# Design review: a nanobody against a Rhodopseudomonas DUF1488 protein

The surface covered by this nanobody joined the target's N-terminus, a short acidic loop running into a strand, and the end of a helix with its following loop. The target was a DUF1488 domain-containing protein from Rhodopseudomonas, possibly a single domain of it. All structures and outcomes here came from a predictive model, and real binding may differ.

Target sequence: MTFTSGKFRGYDGDRSVVLFSMMDDYTEVPCAISSDAMDFLDGAKRTPAAQREQQFMRLRASIEQRAEHKFVHAELEGNPAGVILRSIDFR

Starting nanobody: QVQLVESGGGVVQAGGSLRLSCAASGSDAIIGIMAWYRQAPGNVRRLVAAISADGGNKNYEDSVRGRFTISRDNAENTVSLQMNSLKPEDTAIYYCNVYPRYRGSSRYSASWGQGTQVTVSS

Structure prediction before any mutation:
Amino acid sequence: MTFTSGKFRGYDGDRSVVLFSMMDDYTEVPCAISSDAMDFLDGAKRTPAAQREQQFMRLRASIEQRAEHKFVHAELEGNPAGVILRSIDFR
Amino acid sequence: QVQLVESGGGVVQAGGSLRLSCAASGSDAIIGIMAWYRQAPGNVRRLVAAISADGGNKNYEDSVRGRFTISRDNAENTVSLQMNSLKPEDTAIYYCNVYPRYRGSSRYSASWGQGTQVTVSS
């Protein structure tokens, strides 16, 4: 079974990331994507914090596909272990 | 379809050790990540440890780091979890998990073992 969409958890301005999750039947994988990575995907610059949720939802399929790929290759980090996406992950 | 056979669970006193093993069979799919999850009563399954296909990336839940060691044998398609210095908090059903990629598919599919009980008494 492939991961399904999990939750949008919010924008963390101090770390400049959107926090989200991916889910399967039994697990929830914590994930983050940097604001720079989202702007890169979107062709945008300096997207305001208030727009980060809409931006994430617009890009969600691409973001989740890349996160799944990192997960299945054990490219995990953080505590709890999960997937962090940065601009380099989309180049 | 990949089938997973888990072994090695049981009852052990705190401070003891157990070694879990899981063999993947029954498919020509490429086995990438191999992982162990655990589920305590009333909780969701949580990642305990994961290991990449070439063994170069290993990840551990913070509560087990330094006590548990994940390893794999690609000739046998087997993943193992050496669990040392066991604590009552480690009591759970432990599940083997893989994400094989089948020929002709661009997506990964989860496969799960049936689970093996680990009980750590004080």

Numbering runs sequentially along each chain, with no antibody scheme. Each candidate made substitutions in the current lead, initially the starting nanobody, and was compared with it.

## 1. Positions 51 and 52

The first candidate changed isoleucine 51 to serine and serine 52 to tyrosine in CDR2. Both original residues grazed target Ala74, and Ser52 also brushed target His73. Together they were predicted to be very harmful, and no reliable binding pose emerged. Losing a hydrophobic support or crowding in a ring could have been responsible, but the two were not separated.

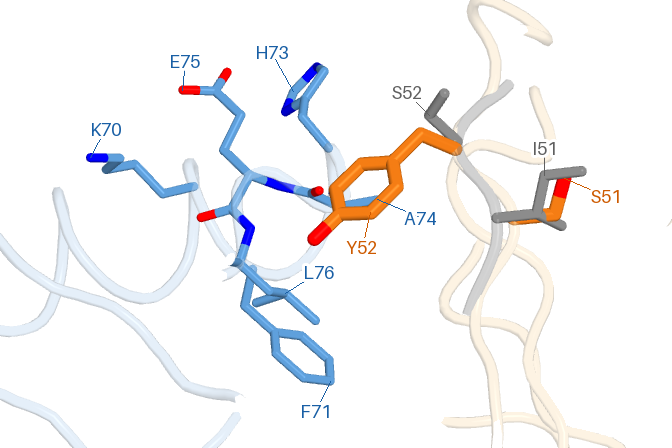
Isoleucine 51 to serine and serine 52 to tyrosine, overlaid on the earlier pose near target His73 and Ala74, with old side chains gray, new ones orange and target residues blue. Only one of the repeated predictions is pictured each time, with dashes for its possible hydrogen bonds; only those that persist from model to model count as bonds in the text.

## 2. Position 50

Changing alanine 50 to methionine lengthened a CDR2 side chain that only just reached target Leu76. The prediction was that this was harmful. Met50 contacted target Phe71, Ala74 and Leu76, and binder Ile33 reached target His73, so the extra bulk may have disturbed an already close fit.

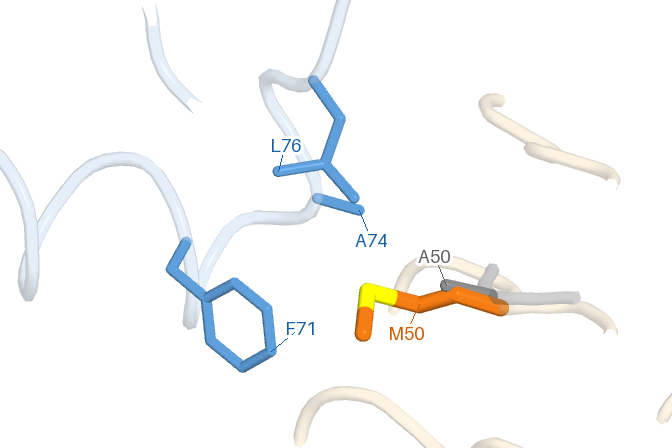
Alanine 50 to methionine, with target Phe71, Ala74 and Leu76.

## 3. Position 108

In CDR3, tyrosine 108 to glutamate replaced a ring resting against target Val72. This was predicted to be severely harmful, leaving the model unable to place the binder with confidence. A carboxylate was probably a poor cover for the nonpolar valine.

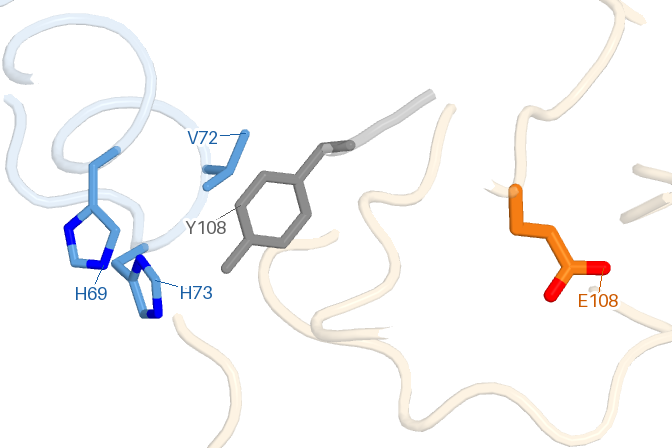
Tyrosine 108 to glutamate, overlaid on the earlier pose, with target His69, Val72 and His73.

## 4. Position 109

The next substitution, serine 109 to aspartate, altered a CDR3 residue in marginal contact with target Met1. A very harmful effect was predicted, again without a dependable pose. So faint a contact did not explain the loss, although the charge may have unsettled the loop.

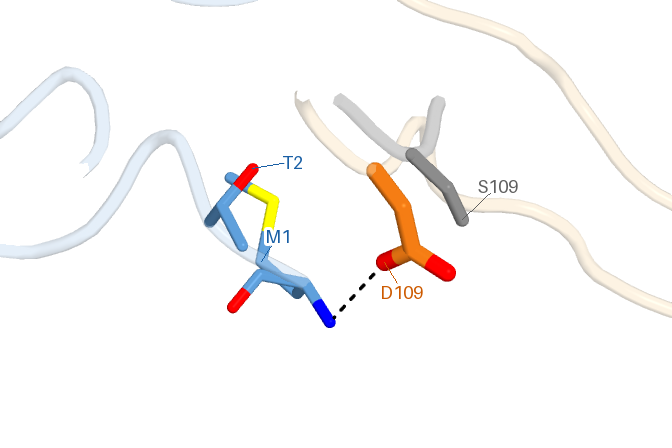
Serine 109 to aspartate, with target Met1 and Thr2.

## 5. Position 33

Isoleucine 33 to leucine tested a CDR1 residue that sat against target Phe71, Val72 and Ala74 and made a main-chain hydrogen bond with Val72. The exchange was predicted to be harmless, though no improvement, and isoleucine stayed. Leucine kept all these contacts, as suited a hydrophobic residue of equal size.

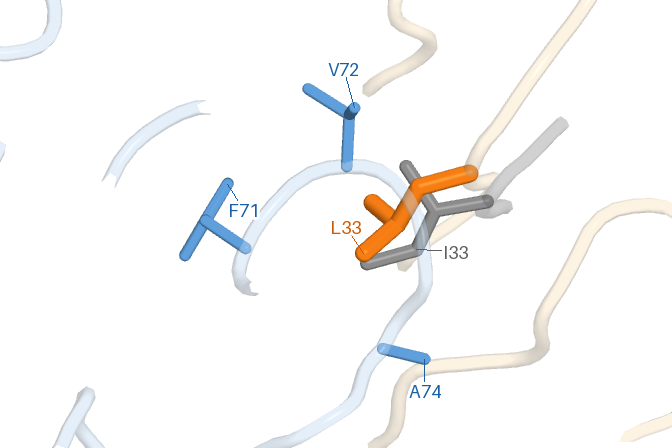
Isoleucine 33 to leucine, with target Phe71, Val72 and Ala74.

## 6. Position 108

With tyrosine 108 to arginine, a positive charge replaced the ring on target Val72. It was predicted to be highly harmful, and the binder's placement became uncertain. Since both charges had fared badly, the likelier problem was losing the ring's nonpolar face.

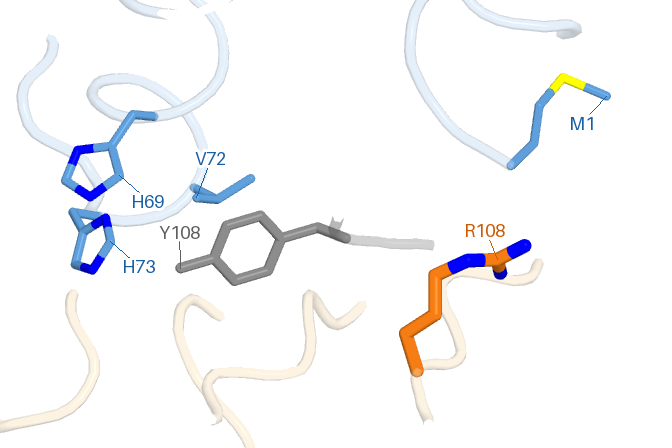
Tyrosine 108 to arginine, overlaid on the earlier pose, with target Met1, His69, Val72 and His73.

## 7. Position 110

Alanine 110 to serine added a hydroxyl to a CDR3 residue whose backbone was hydrogen-bonded to that of target Met1. Predicted to be helpful, this candidate became the current lead. Ser110 bonded to target Asp24 in place of Met1, suggesting that a small hydrogen-bond donor suited the acidic loop.

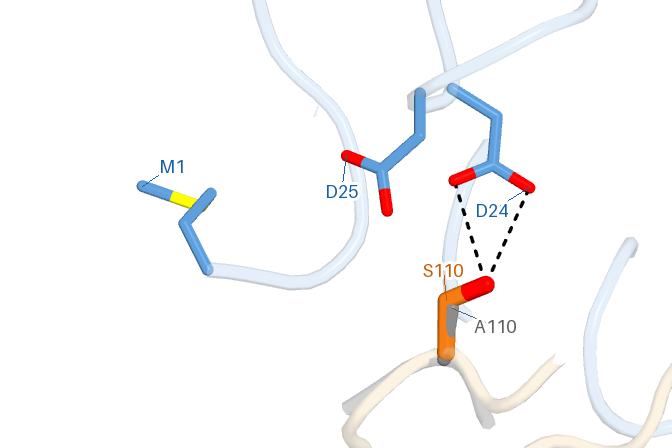
Alanine 110 to serine, with target Met1, Asp24 and Asp25.

## 8. Position 32

In CDR1, glycine 32 to serine gave a side chain to a residue that skimmed target Val72. This was predicted to be helpful and was carried forward. Ser32 itself still only skimmed the valine, but binder Asn57 lay against target Ala74 and gained a hydrogen bond to the backbone of target His73. The bond from binder Ser110 to target Asp24 disappeared. Serine may have helped indirectly by making CDR1 less flexible.

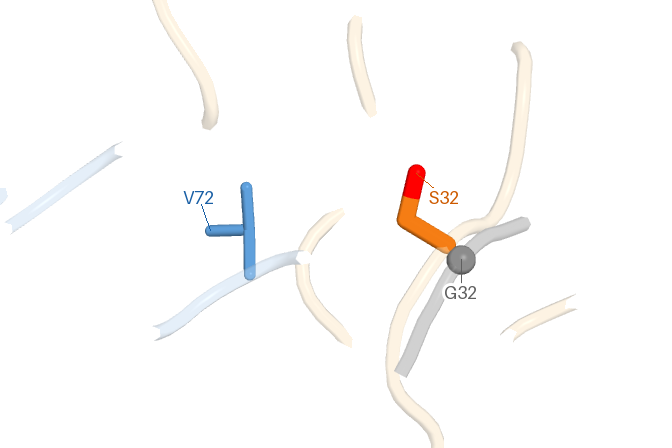
Glycine 32 to serine, with target Val72.

## 9. Position 100

Proline 100 to alanine removed a backbone constraint from a CDR3 position with no lasting target contact. The substitution was predicted to be harmless and was not adopted. Ala100 also stayed clear of the target. Binder Ser32 settled against target Val72, and binder Ser110 and Trp112 engaged target Asp24, with no net benefit.

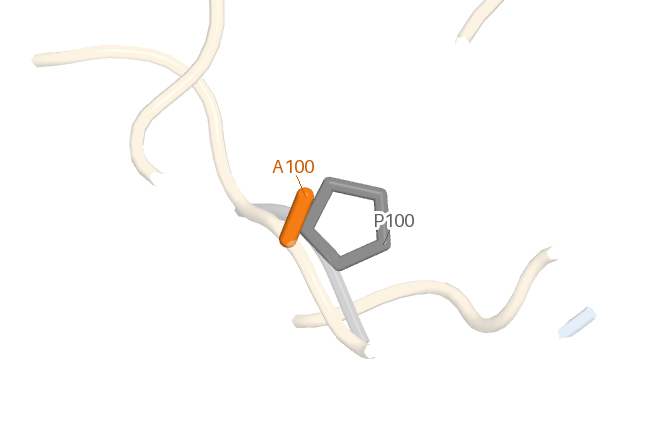
Proline 100 to alanine, with no target residue near enough to draw.

## 10. Positions 58 and 99

This candidate combined lysine 58 to isoleucine in CDR2 with tyrosine 99 to histidine in CDR3. Lys58 had no persistent target contact, while Tyr99 lay against target Phe3, Phe71 and Val72 and hydrogen-bonded to target Asp24. The pair was predicted to be helpful, and both entered the current lead.

His99 kept the hydrophobic contacts, added target Thr2 and lost the Asp24 bond. Binder Ser32 moved against target Val72, while Ile58 remained away from the target. This comparison alone could not credit either substitution.

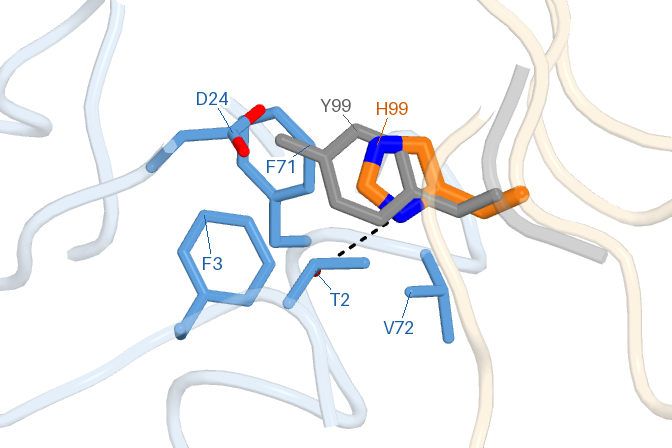
Tyrosine 99 to histidine, with target Thr2, Phe3, Asp24, Phe71 and Val72.

## 11. Positions 57 and 108

Asparagine 57 to glutamate was paired with tyrosine 108 to phenylalanine. Asn57, in CDR2, touched target Ala74 and bonded to the backbone of target His73, while Tyr108 covered target Val72. The combination was predicted to be harmful. Both new residues kept their nonpolar contacts, but the His73 bond was lost, plausibly because glutamate cannot donate to a backbone carbonyl. The missing tyrosine hydroxyl could also have mattered.

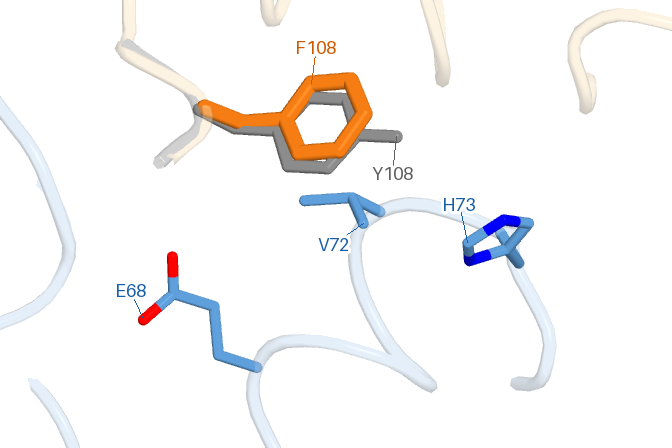
Tyrosine 108 to phenylalanine, with target Glu68, Val72 and His73.

## 12. Position 107

Arginine 107 to leucine removed a CDR3 side chain that by then lay along target Met1 and formed a salt bridge with target Glu68. The predicted effect was very harmful. Leu107 held no stable target contact, probably lacking both the reach and the charge to span that site.

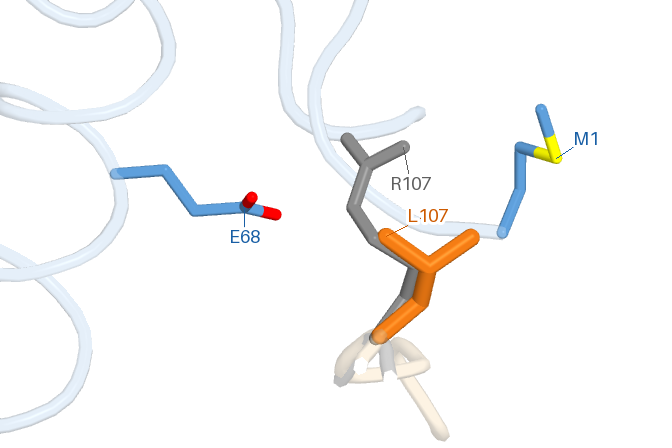
Arginine 107 to leucine, with target Met1 and Glu68.

## 13. Position 32

Serine 32 to glycine reverted a residue now resting on target Val72. The reversal was predicted to be harmful. Gly32 only brushed the valine, and in the framework, binder Arg45 and Trp112 both lost target Tyr26, although Trp112 gained target Asp24. These distant changes suggested that position 32 influenced how the whole binder sat.

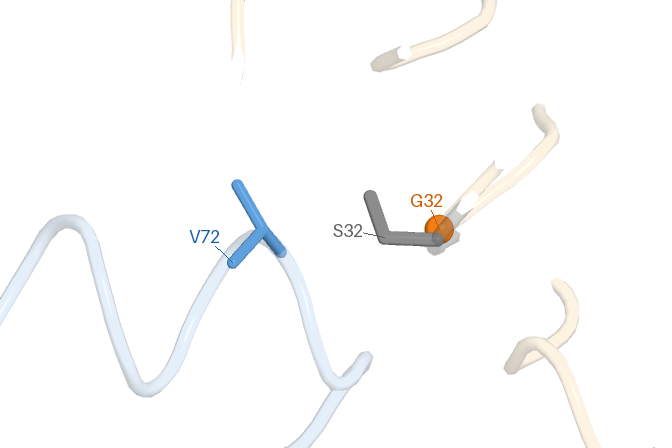
Serine 32 to glycine, with target Val72.

## 14. Position 33

Isoleucine 33 to methionine put an unbranched chain where the binder met target Phe71, Val72 and Ala74. A harmful outcome was predicted. The contacts did not account for it: Met33 kept them all, including the main-chain bond, and binder Ser32 gained a bond to the backbone of target Val72. The more flexible methionine may have fitted less snugly than isoleucine or leucine.

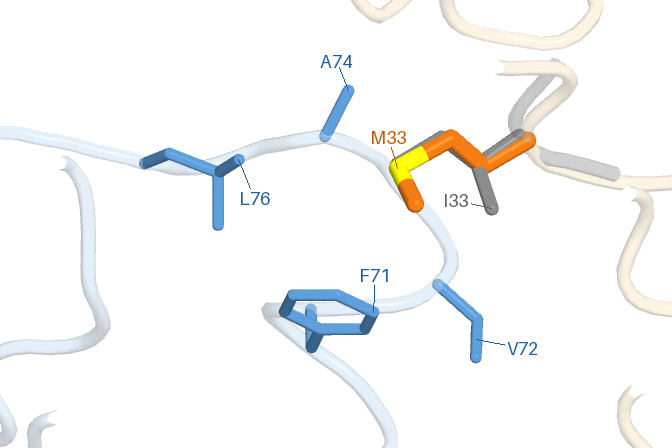
Isoleucine 33 to methionine, with target Phe71, Val72, Ala74 and Leu76.

## 15. Position 32

Serine 32 to glutamate placed a longer, charged residue at the contact with target Val72. It was predicted to be harmless, and serine was retained. Glu32 leaned on target His73 instead, and binder Tyr108 reached target Glu68. Having a side chain here seemed to matter more than its identity.

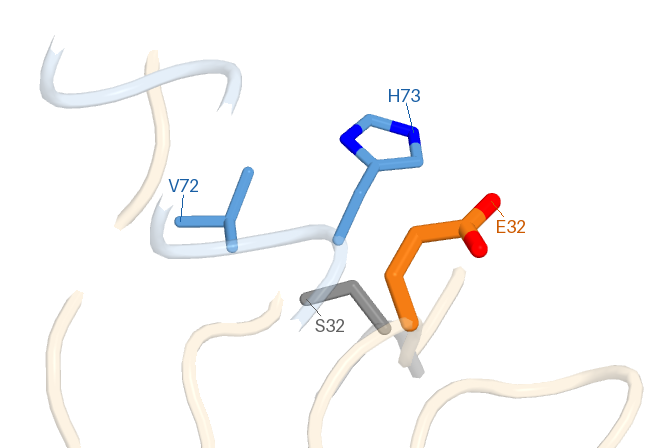
Serine 32 to glutamate, with target Val72 and His73.

## 16. Position 50

Alanine 50 to valine added branching to the residue that grazed target Leu76. This was predicted to be strongly harmful. Val50 pressed against target Ala74, while binder Ile33 lost its main-chain bond to target Val72 and binder His99 lost touch with that valine. The added bulk probably wedged the central contacts apart.

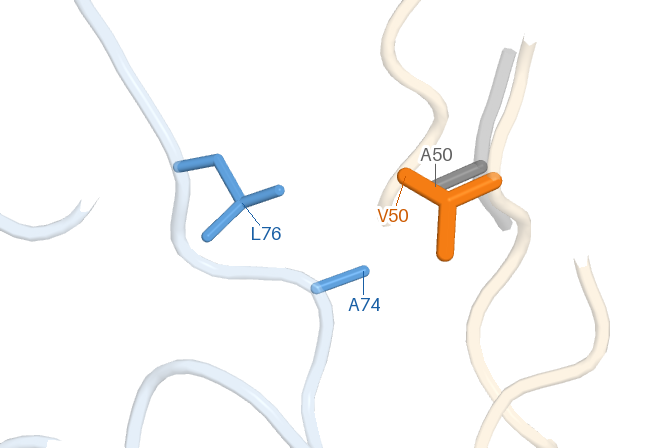
Alanine 50 to valine, with target Ala74 and Leu76.

## 17. Position 108

Tyrosine 108 to lysine exchanged the ring on target Val72 for a flexible, charged chain. The model predicted it to be harmful. Lys108 left the valine and only grazed target Thr2. Binder Ser32 also lost Val72, and binder Arg107 lost its salt bridge to target Glu68, suggesting that the ring helped position its neighbors.

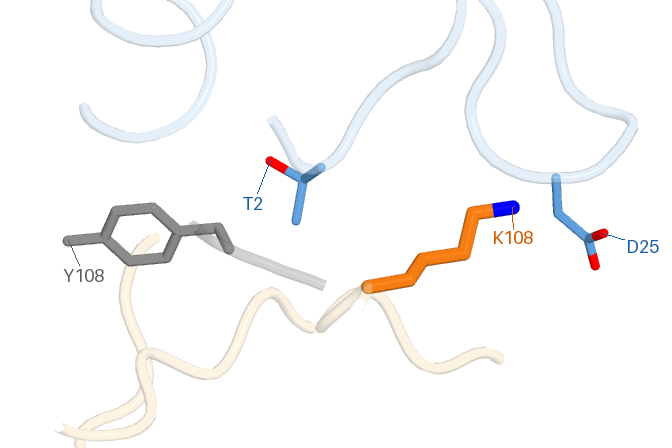
Tyrosine 108 to lysine, with the old binder overlaid on the new pose, near target Thr2 and Asp25.

## 18. Position 107

Arginine 107 to methionine kept a long chain but removed the charge from the residue spanning target Met1 and Glu68. It was predicted to be harmful, though less so than leucine. Met107 retained the Met1 contact without the salt bridge, and binder Arg45 and Trp112 slipped off target Tyr26. Length apparently preserved only part of arginine's contribution.

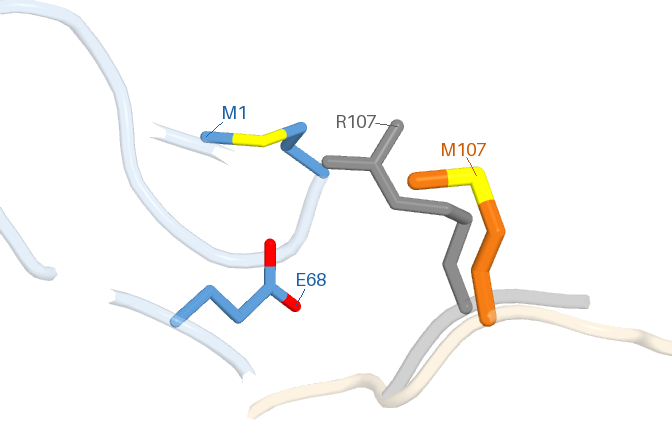
Arginine 107 to methionine, with target Met1 and Glu68.

## 19. Position 99

Histidine 99 to tyrosine restored the original ring at a position touching target Thr2, Phe3, Phe71 and Val72. The reversion was predicted to be harmless, so histidine stayed. Tyr99 traded the Thr2 contact for a hydrogen bond to target Asp24. With the rings about equivalent, the gain in candidate 10 more likely came from binder Ile58, for reasons the contacts did not reveal.

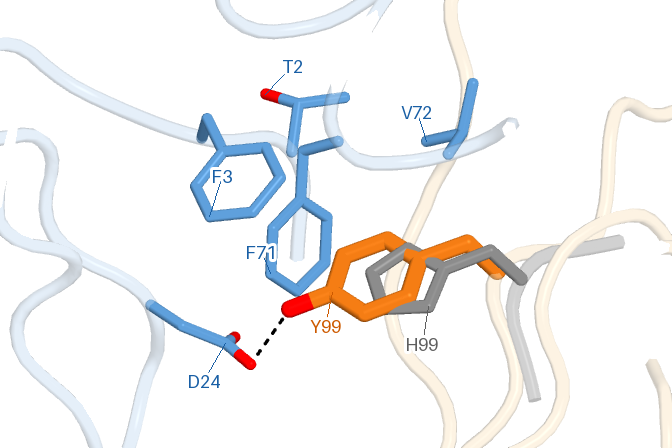
Histidine 99 to tyrosine, with target Thr2, Phe3, Asp24, Phe71 and Val72.

## The resulting design

Candidate 10 was the best overall, predicted to be far better than the start and modelled with a confident interface. It carried glycine 32 to serine, lysine 58 to isoleucine, tyrosine 99 to histidine and alanine 110 to serine.

Final nanobody: QVQLVESGGGVVQAGGSLRLSCAASGSDAIISIMAWYRQAPGNVRRLVAAISADGGNINYEDSVRGRFTISRDNAENTVSLQMNSLKPEDTAIYYCNVHPRYRGSSRYSSSWGQGTQVTVSS

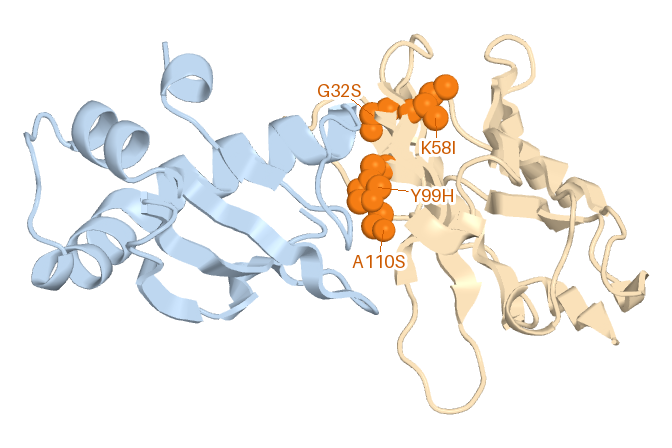
The final complex, with the target pale blue, the binder pale orange and side chains that differ from the start as orange spheres.

## What this target wants from a binder

The predictions favored close cover of target Phe71, Val72 and Ala74. On the binder, that meant isoleucine or leucine at 33 with its main-chain bond intact, histidine or tyrosine at 99, and tyrosine at 108. Arginine at 107 was preferred for reaching both target Met1 and Glu68. They also favored serine or glutamate over glycine at 32, serine at 110 and probably isoleucine at 58.

Around this core, binder Asn57 and Asn59 bonded to the target backbone at His73 and Leu76, and binder Asp62 bonded to target Asn79. Binder Tyr37, Arg45 and Trp112 covered target Tyr26 and Thr27. None of these binder residues was varied alone.

The predictions disfavored added bulk at binder position 50, methionine at 33, uncharged replacements at 107, either charge at 108 and aspartate at 109, as well as the paired substitutions tried at 51 and 52 and at 57 and 108. Additional contacts did not by themselves improve predicted binding, and preserving the fit around target Val72 appeared to matter more.